# Tuning a nanobody against a thioredoxin domain-containing protein

The target is a thioredoxin domain-containing protein from Bacillaceae, or possibly one domain of it: MVPIQSLDEFYSLISDNDVAVLLVKTNGCSVCDAVEQQLEDGAVEDPEVPAVRIKLEDVPEFSGEYLVFSAPTVLLFIEGKEYWRGSRFVRFDEMNQMISSYKAE

The starting binder is a 118-residue nanobody: QVQLQESGGGLVQAGGSLRLSCAASGSTFNIYGMGWYRQAPGKEREFVAAILDNDNKTYADSVKGRFTISRDNAKNTVYLQMNSLKPEDTAVYYCAVLESPEDFEPYWGQGTQVTVSS

Folding the sequences together gives this model.
């Protein structure tokens, strides 16, 4: 997955893409690693939707900016705004339904 | 619902220390993470520190190395140890908690004033 190393990189991503998926993780988190693997294995069904990763050790302000107090957390951004999140037991079927609904209009 | 009570603020000389407490009551606190924020007069509220549900800790760059976040789950209390205080740390300090990890809207405490004189 593409690593995001700063808030500015993240703002550019959601400005450049109508739909984006973000994994927020920490070091030493086996559940985070499992969710990352699911995302690398195609958990985001739409191939045009980027999936990126933030490690809170690299971008600690992300936790405060987006109120992420659980790891892993997967966030769905649509038109620069957060529309959905999942933590720990991520329901990718729900996320993919929201993406599909947005793109079908 | 979750209720939050901050305490430990006050007036302190630059270079001094304070320890803030945030006591939570309600059903969700001891299984979820918490954050500290601060707001100086005429400025936007800014992130200070968070402790996640997996005990990982994050700090804003401006406080890293000087502030330490911790919690006591038996007391449903989060602490912010503030060392080497500077006048720039003067603000009202708020704790925040989400009722569940999927919520977007936090519960905020009422705040505790920290004033650091030069």
């Amino acid at each position: 997955m593409v690593p995001i190393q700063s808030l500015d990189e993240f703002y550019s991503l959601i400005s450049d893409n109508d739909v984006a998926v973000l994994l927020v993780k920490t070091n030493g988190c086996s559940v985070c690693d499992a969710v990352e693997q699911q995302l690398e294995d195609g958990a985001v069904e739409d191939p045009e939707v980027p999936a990126v990763r933030i490690k809170l050790e690299d971008v600690p302000e992300f936790s405060g900016e987006y109120l992420v107090f659980s790891a892993p957390t997967v966030l769905l951004f649509i038109e620069g705004k957060e529309y959905w999140r999942g933590s720990r037991f991520v329901r990718f079927d729900e996320m993919n339904q929201m993406i599909s609904s947005y793109k079908a209009e | 619902q979750v209720q939050l009570q901050e305490s430990g603020g006050g007036l302190v000389q630059a270079g001094g220390s304070l320890r803030l407490s945030c006591a939570a009551s309600g059903s969700t606190f001891n299984i979820y993470g918490m954050g500290w924020y601060r707001q100086a007069p005429g400025k936007e509220r800014e992130f200070v520190a968070a402790i996640l549900d997996n005990d990982n800790k994050t700090y804003a760059d401006s406080v890293k190395g000087r502030f330490t976040i911790s919690r006591d789950n038996a007391k449903n209390t989060v602490y912010l140890q503030m060392n080497s205080l500077k006048p720039e740390d003067t603000a009202v300090y708020y704790c925040a908690v989400l009722e569940s990890p999927e919520d977007f809207e936090p519960y905020w405490g009422q705040g505790t004033q920290v004033t650091v004189s030069s």

## The site

The site centers on a target loop running from Leu67 to Ala71. Phe69 in this loop touches the binder's framework Tyr37, CDR2 residues Ala50 and Leu52, and CDR3 residue Leu98. To one side, binder Phe47 and Thr58 meet a target helix spanning Pro60 to Gly64. To the other, CDR3 lies against strand residues from Glu82 to Ser87.

All structures and outcomes here come from computation rather than measurement. Every swap is in the binder, numbered sequentially and not by an antibody scheme. Each trial is compared with the parent sequence, meaning the best design so far.

## CDR2 and the target's helix and central loop

Problem 1. What does Thr58Lys, in CDR2, do to the modelled interaction?

Solution. It gets much weaker. Thr58 rests against target Leu56 and Pro60, whereas the lysine variant cannot be placed reliably on the target. A long, charged side chain probably suits this partly nonpolar spot poorly.

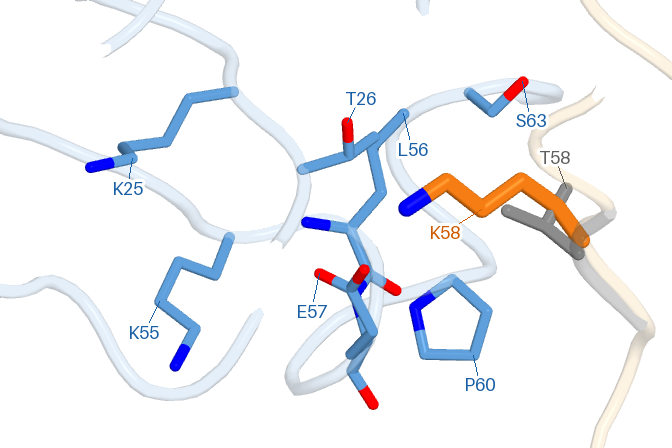
Thr58Lys overlaid on the parent's pose near target Leu56, Pro60 and Ser63, with the old side chain gray, the new one orange and target residues blue. Throughout, dashed lines are the polar contacts of just the one model drawn; the description keeps to bonds found in a majority of the models.

Problem 2. How does Asp53Tyr/Ala96Pro, in CDR2 and CDR3, rank?

Solution. It ranks far worse, with no dependable binding arrangement. Asp53 hydrogen-bonds to target Ser70 and the backbones of Phe69 and Ala71, and forms a salt bridge with Arg88. Tyrosine cannot supply that charge. Ala96 only grazes target Phe69, but proline could distort the base of CDR3, so either swap may be responsible.

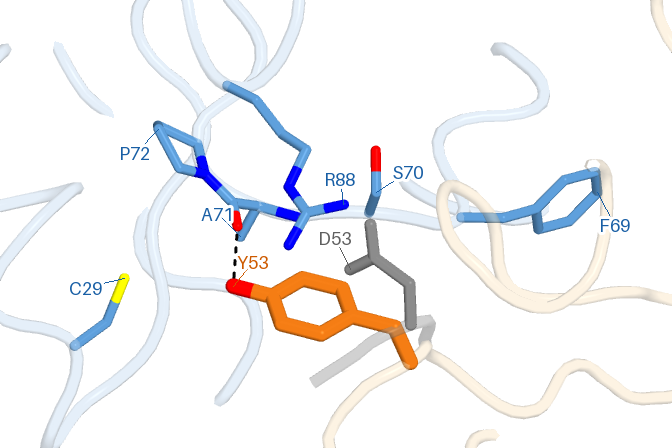
Asp53Tyr beside target Phe69, Ser70, Ala71 and Arg88.

Problem 3. How does Ala50Val, in CDR2, perform?

Solution. It outperforms the parent in silico. Valine keeps alanine's contact with target Phe69 and also reaches Ser63. Nearby, binder Phe47 gains contact with target Pro60, Leu52 with Ser70, and Thr58 forms a hydrogen bond to Ser63. The extra methyl groups plausibly fill spare room between helix and loop. Val50 joins the parent sequence.

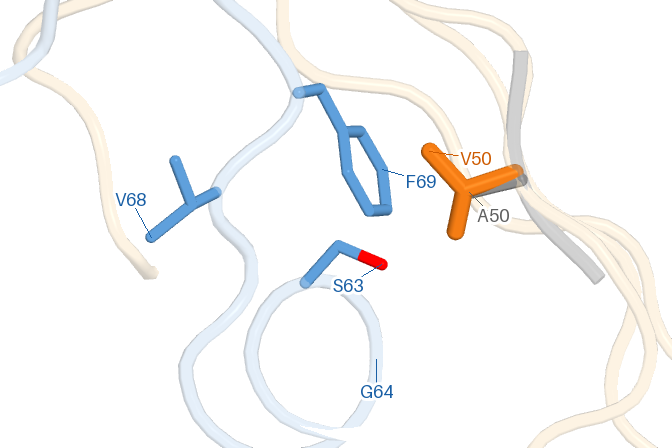
Ala50Val with target Ser63, Gly64, Val68 and Phe69.

## The surroundings of target Phe69

Problem 4. What follows from Val97Ile, in CDR3?

Solution. The ranking is essentially unchanged. Valine brushes target Phe69 and isoleucine makes no consistent target contact, so the added carbon seems to have nothing to grip. The parent stays.

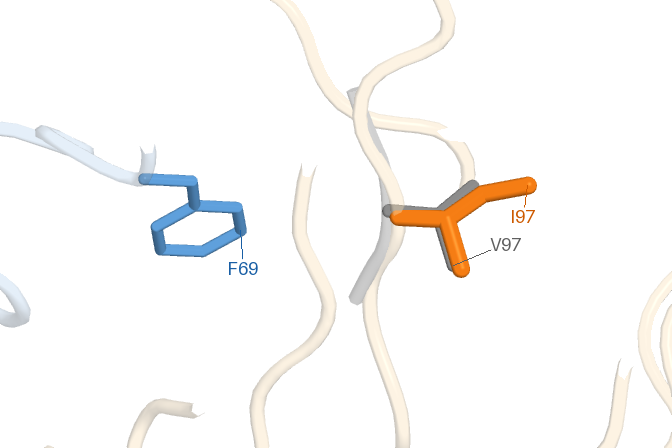
Val97Ile and target Phe69.

Problem 5. How does the calculation treat Leu98Ile/Phe104Ile, both in CDR3?

Solution. It disfavors the pair. Ile98 still touches target Phe69, and binder Tyr37 and Ala96 gain contact with that ring. However, Ile104 keeps only target Arg85, where phenylalanine also covered Glu82, and binder Asp103 loses its backbone hydrogen bond to Arg85. The branched side chains may seat CDR3 less well, though their effects cannot be separated.

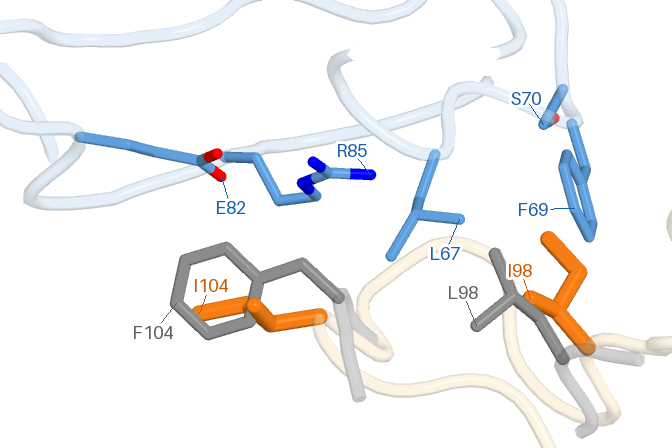
Leu98Ile/Phe104Ile with target Leu67, Phe69, Glu82 and Arg85.

Problem 6. What is the effect of Met34Glu, in CDR1?

Solution. The modelled interaction stays about level, and the parent is retained. Both side chains only skim target Phe69. Binder Asp103 again loses its hydrogen bond to target Arg85, which suggests that this bond is dispensable.

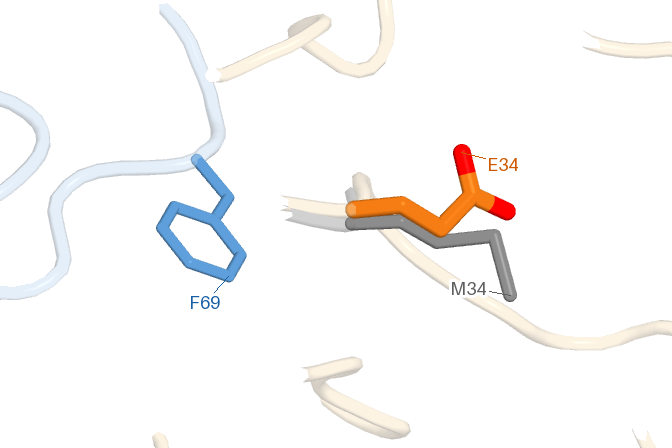
Met34Glu and target Phe69.

Problem 7. Asp53Glu lengthens a CDR2 side chain while keeping its charge. How does it fare?

Solution. It underperforms in silico. Glutamate preserves the hydrogen bonds to target Phe69 and Ser70 and the salt bridge with Arg88. It loses the close fit against Ser70 and the bond to Ala71's backbone, while binder Pro101 loses a backbone hydrogen bond to target Ser87. Aspartate's shorter reach appears to match this loop better.

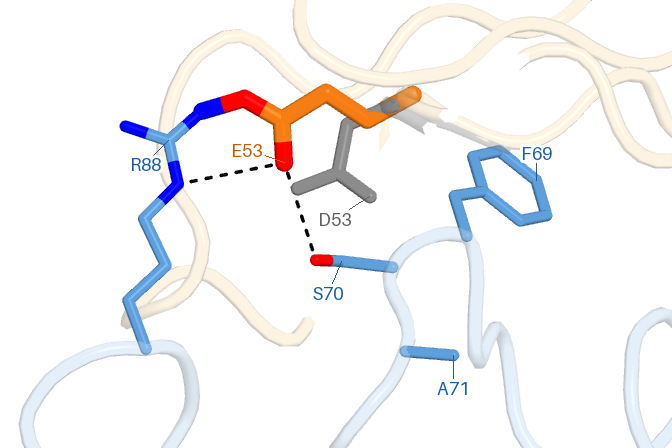
Asp53Glu with target Phe69, Ser70, Ala71 and Arg88.

## CDR1 and the other binding loops

Problem 8. Where does Gly33Phe/Leu52Ala, in CDR1 and CDR2, rank?

Solution. It ranks far worse, and its position on the target is uncertain. Leu52 covers target Leu56, Phe69, Ser70 and Ala71, a span alanine is unlikely to match. Gly33 lies just beside target Phe69, where a new ring could cause crowding. Either a gap or a clash might explain the result.

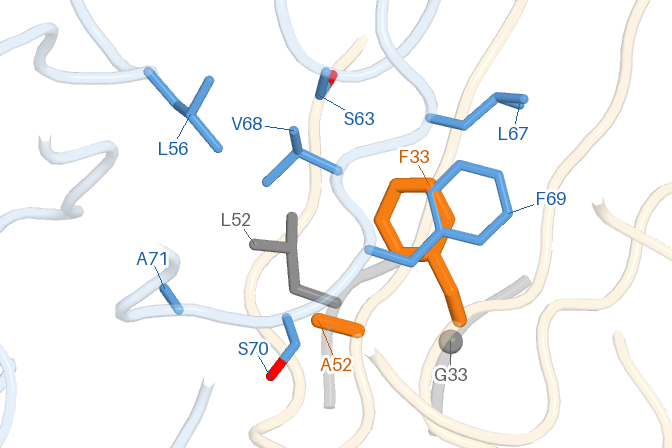
Gly33Phe/Leu52Ala overlaid on the parent's pose near target Leu56, Phe69, Ser70 and Ala71.

Problem 9. What happens with Gly33Gln/Tyr59Asp, also in CDR1 and CDR2?

Solution. The calculation strongly disfavors it and yields no trustworthy complex. In the parent, Gly33 makes only glancing contact with target Phe69, as does Tyr59 with Pro60. Glutamine may lack room, or losing the tyrosine ring may unsettle CDR2.

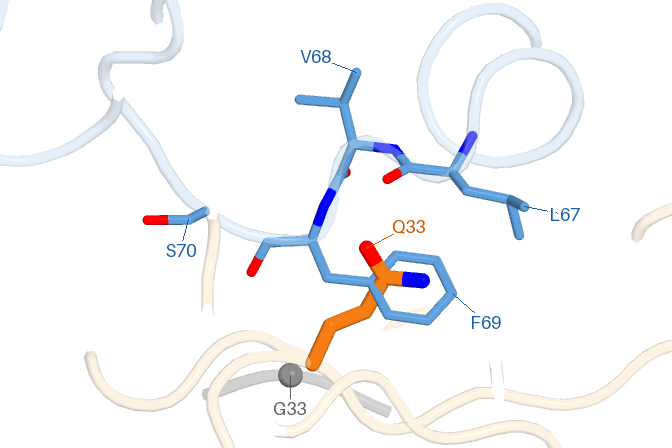
Gly33Gln overlaid on the parent's pose near target Leu67, Val68, Phe69 and Ser70.

Problem 10. How does Phe104Asp, in CDR3, compare with the parent?

Solution. It ranks about the same and is not carried forward. The ring's contacts with target Glu82 and Arg85 disappear, and a negative charge now sits near Glu82. The contacts do not explain this tolerance, but it hints that Leu98Ile may have contributed to the decline in trial 5.

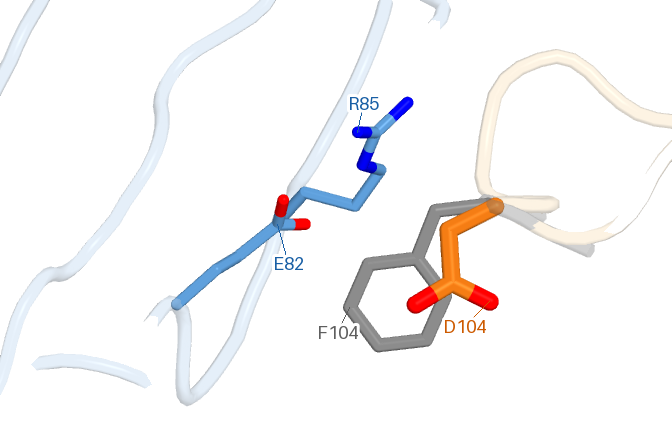
Phe104Asp with target Glu82 and Arg85.

Problem 11. What does Gly33Tyr, in CDR1, do by itself?

Solution. The modelled interaction becomes far weaker, with no convincing placement of the binder. A change at position 33 is therefore enough to disrupt the prediction. Tyrosine may intrude on the space that glycine leaves for target Phe69.

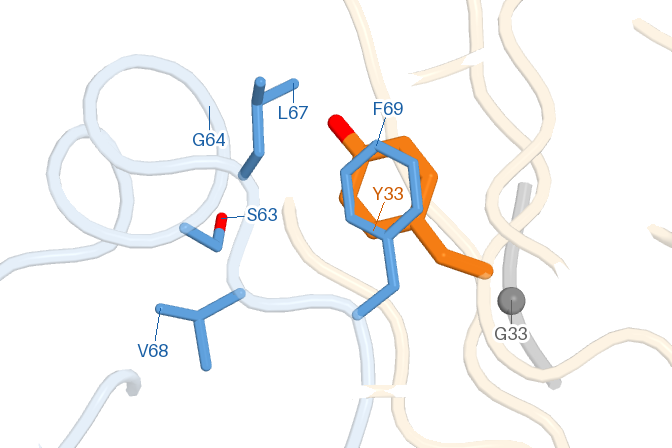
Gly33Tyr overlaid on the parent's pose near target Gly64, Leu67, Val68 and Phe69.

Problem 12. How does Leu52Ile/Phe104Asp, in CDR2 and CDR3, perform?

Solution. It underperforms badly in silico and has no well-defined pose. Phe104Asp alone was neutral, which points to Leu52Ile. Isoleucine matches leucine in size but branches nearer the backbone, so it may fit poorly between target Leu56 and the Phe69–Ala71 stretch.

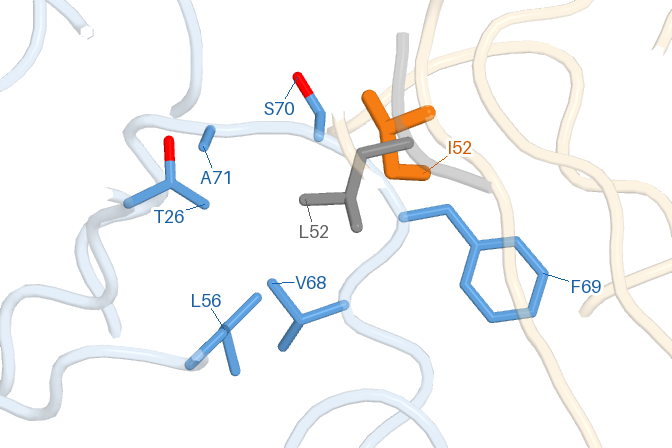
Leu52Ile overlaid on the parent's pose near target Leu56, Phe69, Ser70 and Ala71.

Problem 13. Gly33Ala adds one methyl group to CDR1. What is the result?

Solution. The variant ranks far worse, and the complex is again uncertain. Every replacement tried for Gly33, small or large, shares this outcome. There may be no room beside target Phe69, or CDR1 may need a backbone shape that glycine adopts most easily.

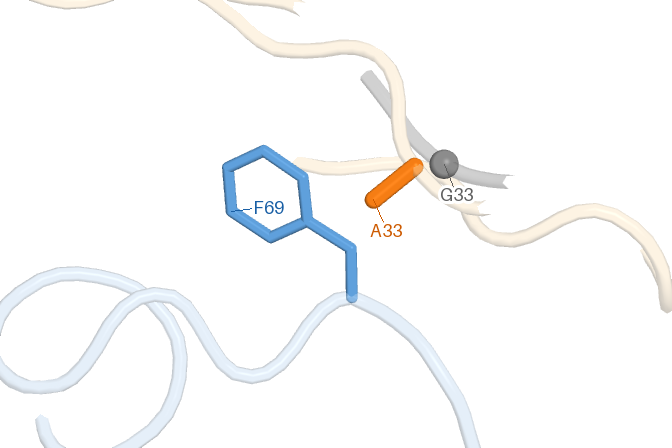
Gly33Ala overlaid on the parent's pose beside target Phe69.

## CDR2 and CDR3 across the loop and strand

Problem 14. How does the calculation judge Leu52Ile/Asp103Glu?

Solution. The pair is heavily disfavored, with no reliable pose to inspect. Asp103 bonds to target Arg85 through its backbone, which glutamate could also do in principle. Losing leucine's fit against the target loop is the likelier cause, as in trial 12, although Asp103Glu is not tested alone.

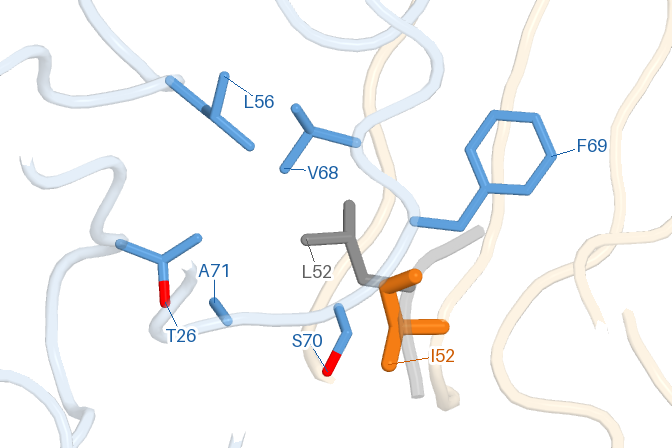
Leu52Ile overlaid on the parent's pose near target Thr26, Leu56, Phe69 and Ser70.

Problem 15. What comes of Leu52Trp/Phe104Tyr?

Solution. The modelled interaction weakens sharply, and the binder finds no clear seat. Tryptophan may be too bulky for leucine's place between target Leu56 and Phe69. Tyrosine adds only a hydroxyl to the ring facing target Glu82 and Arg85, making it the less likely cause, though neither swap is isolated.

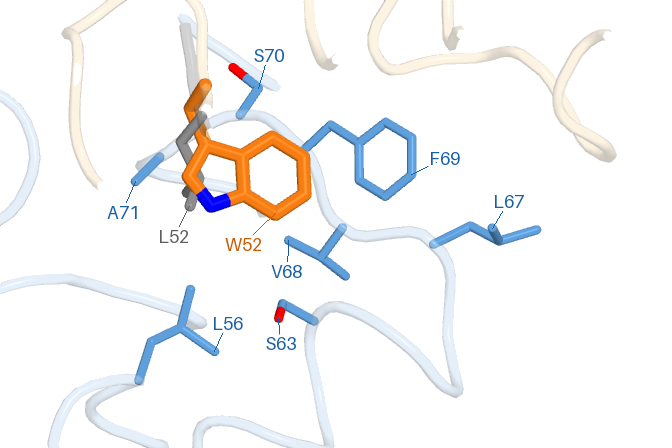
Leu52Trp overlaid on the parent's pose near target Leu56, Ser63, Phe69 and Ser70.

Problem 16. How does Asp53Ser/Asp103Ala, which removes two negative charges, rank?

Solution. It ranks worse. Ser53 keeps the hydrogen bonds to target Phe69 and Ser70, but loses the packing against Ser70, the bond to Ala71 and the salt bridge with Arg88. Ala103 hardly reaches target Arg85. Since that backbone bond vanished harmlessly in trial 6, position 53 probably accounts for more of the decline.

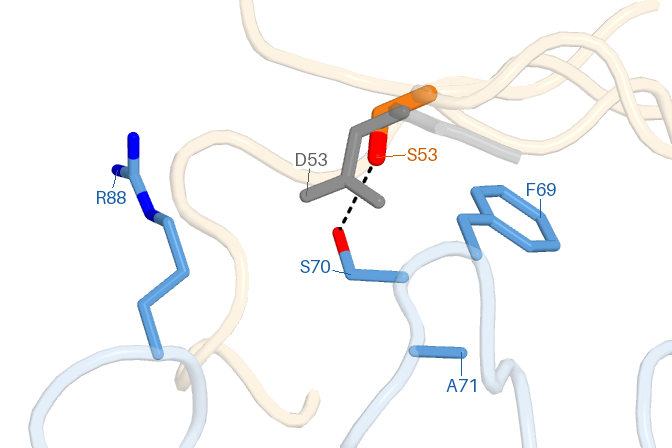
Asp53Ser with target Phe69, Ser70, Ala71 and Arg88.

Problem 17. How does Leu52Phe/Leu98Tyr, which introduces two aromatic rings, fare?

Solution. It underperforms by a wide margin in silico. Phe52 adds target Ser63 and Val68 to leucine's contacts. Tyr98 keeps target Phe69, lies against Leu67 and hydrogen-bonds to its backbone. Binder Ala96, Phe104 and Trp108 also gain contact with target Phe69, Trp84 and Leu67, respectively.

Against these gains, binder Val50 loses target Ser63, and the backbone bonds from binder Pro101 and Asp103 to target Ser87 and Arg85 disappear. The rings may force a poorer overall fit despite touching more of the target.

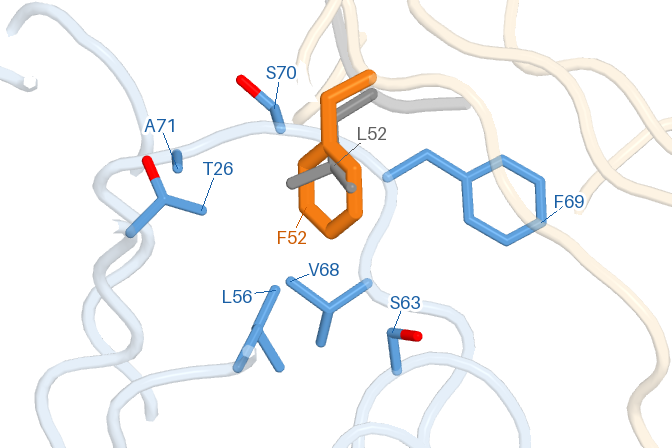
Leu52Phe with target Leu56, Ser63, Val68, Phe69, Ser70 and Ala71.

## The flanks of CDR1

Problem 18. What does Gly35Phe/Ala96Pro, in CDR1 and CDR3, do?

Solution. It ranks far worse and gives no credible binding geometry. Both original residues are small and lightly touch target Phe69. Phenylalanine could crowd that ring, while proline removes a backbone hydrogen-bond donor. Ala96Pro also appears in trial 2, but never alone, so the cause remains open.

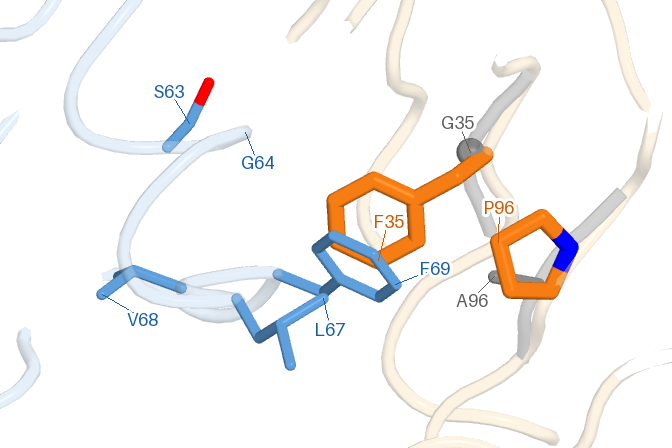
Gly35Phe/Ala96Pro overlaid on the parent's pose near target Gly64, Leu67 and Phe69.

Problem 19. How does the calculation treat Tyr32Gln/Asn56Thr, in CDR1 and CDR2?

Solution. It favors the pair, and both swaps are kept. Tyr32 leans on target Arg88, whereas Gln32 lies against Ser70. Thr56 preserves asparagine's contact with target Thr26. Binder Ala96 gains contact with target Phe69, while Val50 loses Ser63, Thr58 loses Leu56, and Asp103 loses its bond to Arg85. The slimmer glutamine may suit the polar edge of the loop, but the contacts do not clearly explain the gain, and neither swap can take sole credit.

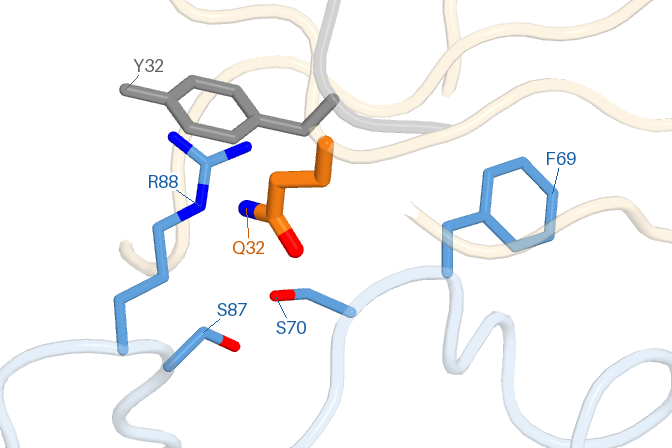
Tyr32Gln with target Phe69, Ser70, Ser87 and Arg88.

## What this target wants from a binder

The best design carries Tyr32Gln/Ala50Val/Asn56Thr. It ranks far better than the start, and its interface is predicted with confidence.

Its sequence is: QVQLQESGGGLVQAGGSLRLSCAASGSTFNIQGMGWYRQAPGKEREFVAVILDNDTKTYADSVKGRFTISRDNAKNTVYLQMNSLKPEDTAVYYCAVLESPEDFEPYWGQGTQVTVSS

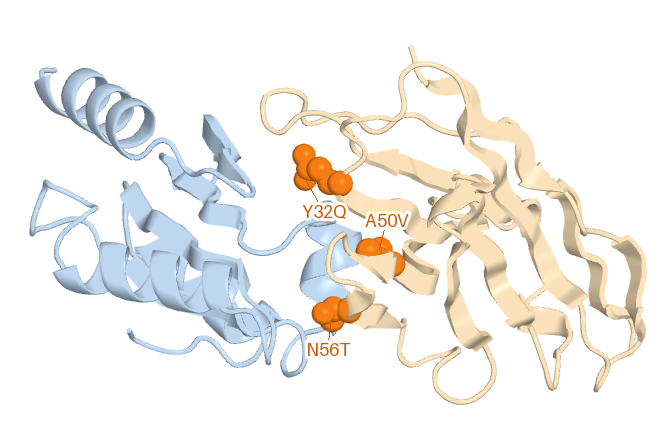
The final complex, with the target pale blue, the binder pale orange and the side chains that differ from the start shown as orange spheres.

The predictions favor a close nonpolar fit around target Phe69, supplied by binder Val50, Leu52, Ala96 and Leu98, with glycines left at positions 33 and 35. Valine is preferred to alanine at 50, and every variant replacing Leu52 ranks far worse. Beside this core, they favor the short, acidic Asp53, which links target Ser70, the loop backbone and Arg88.

At the target helix, the favored design retains framework Tyr37 and Phe47, both untested, and the compact Thr58. Gln32 and Thr56 are favored together at the polar rim. Binder positions 34, 97 and 104 each tolerate a swap without gaining from it.

The calculations argue against any side chain at position 33, lysine at 58, and a longer or uncharged residue at 53. On evidence from paired swaps, they also discourage proline at 96 and added bulk at 35, 52 or 98. Around Phe69, shape appears to matter more for predicted binding than the sheer extent of contact.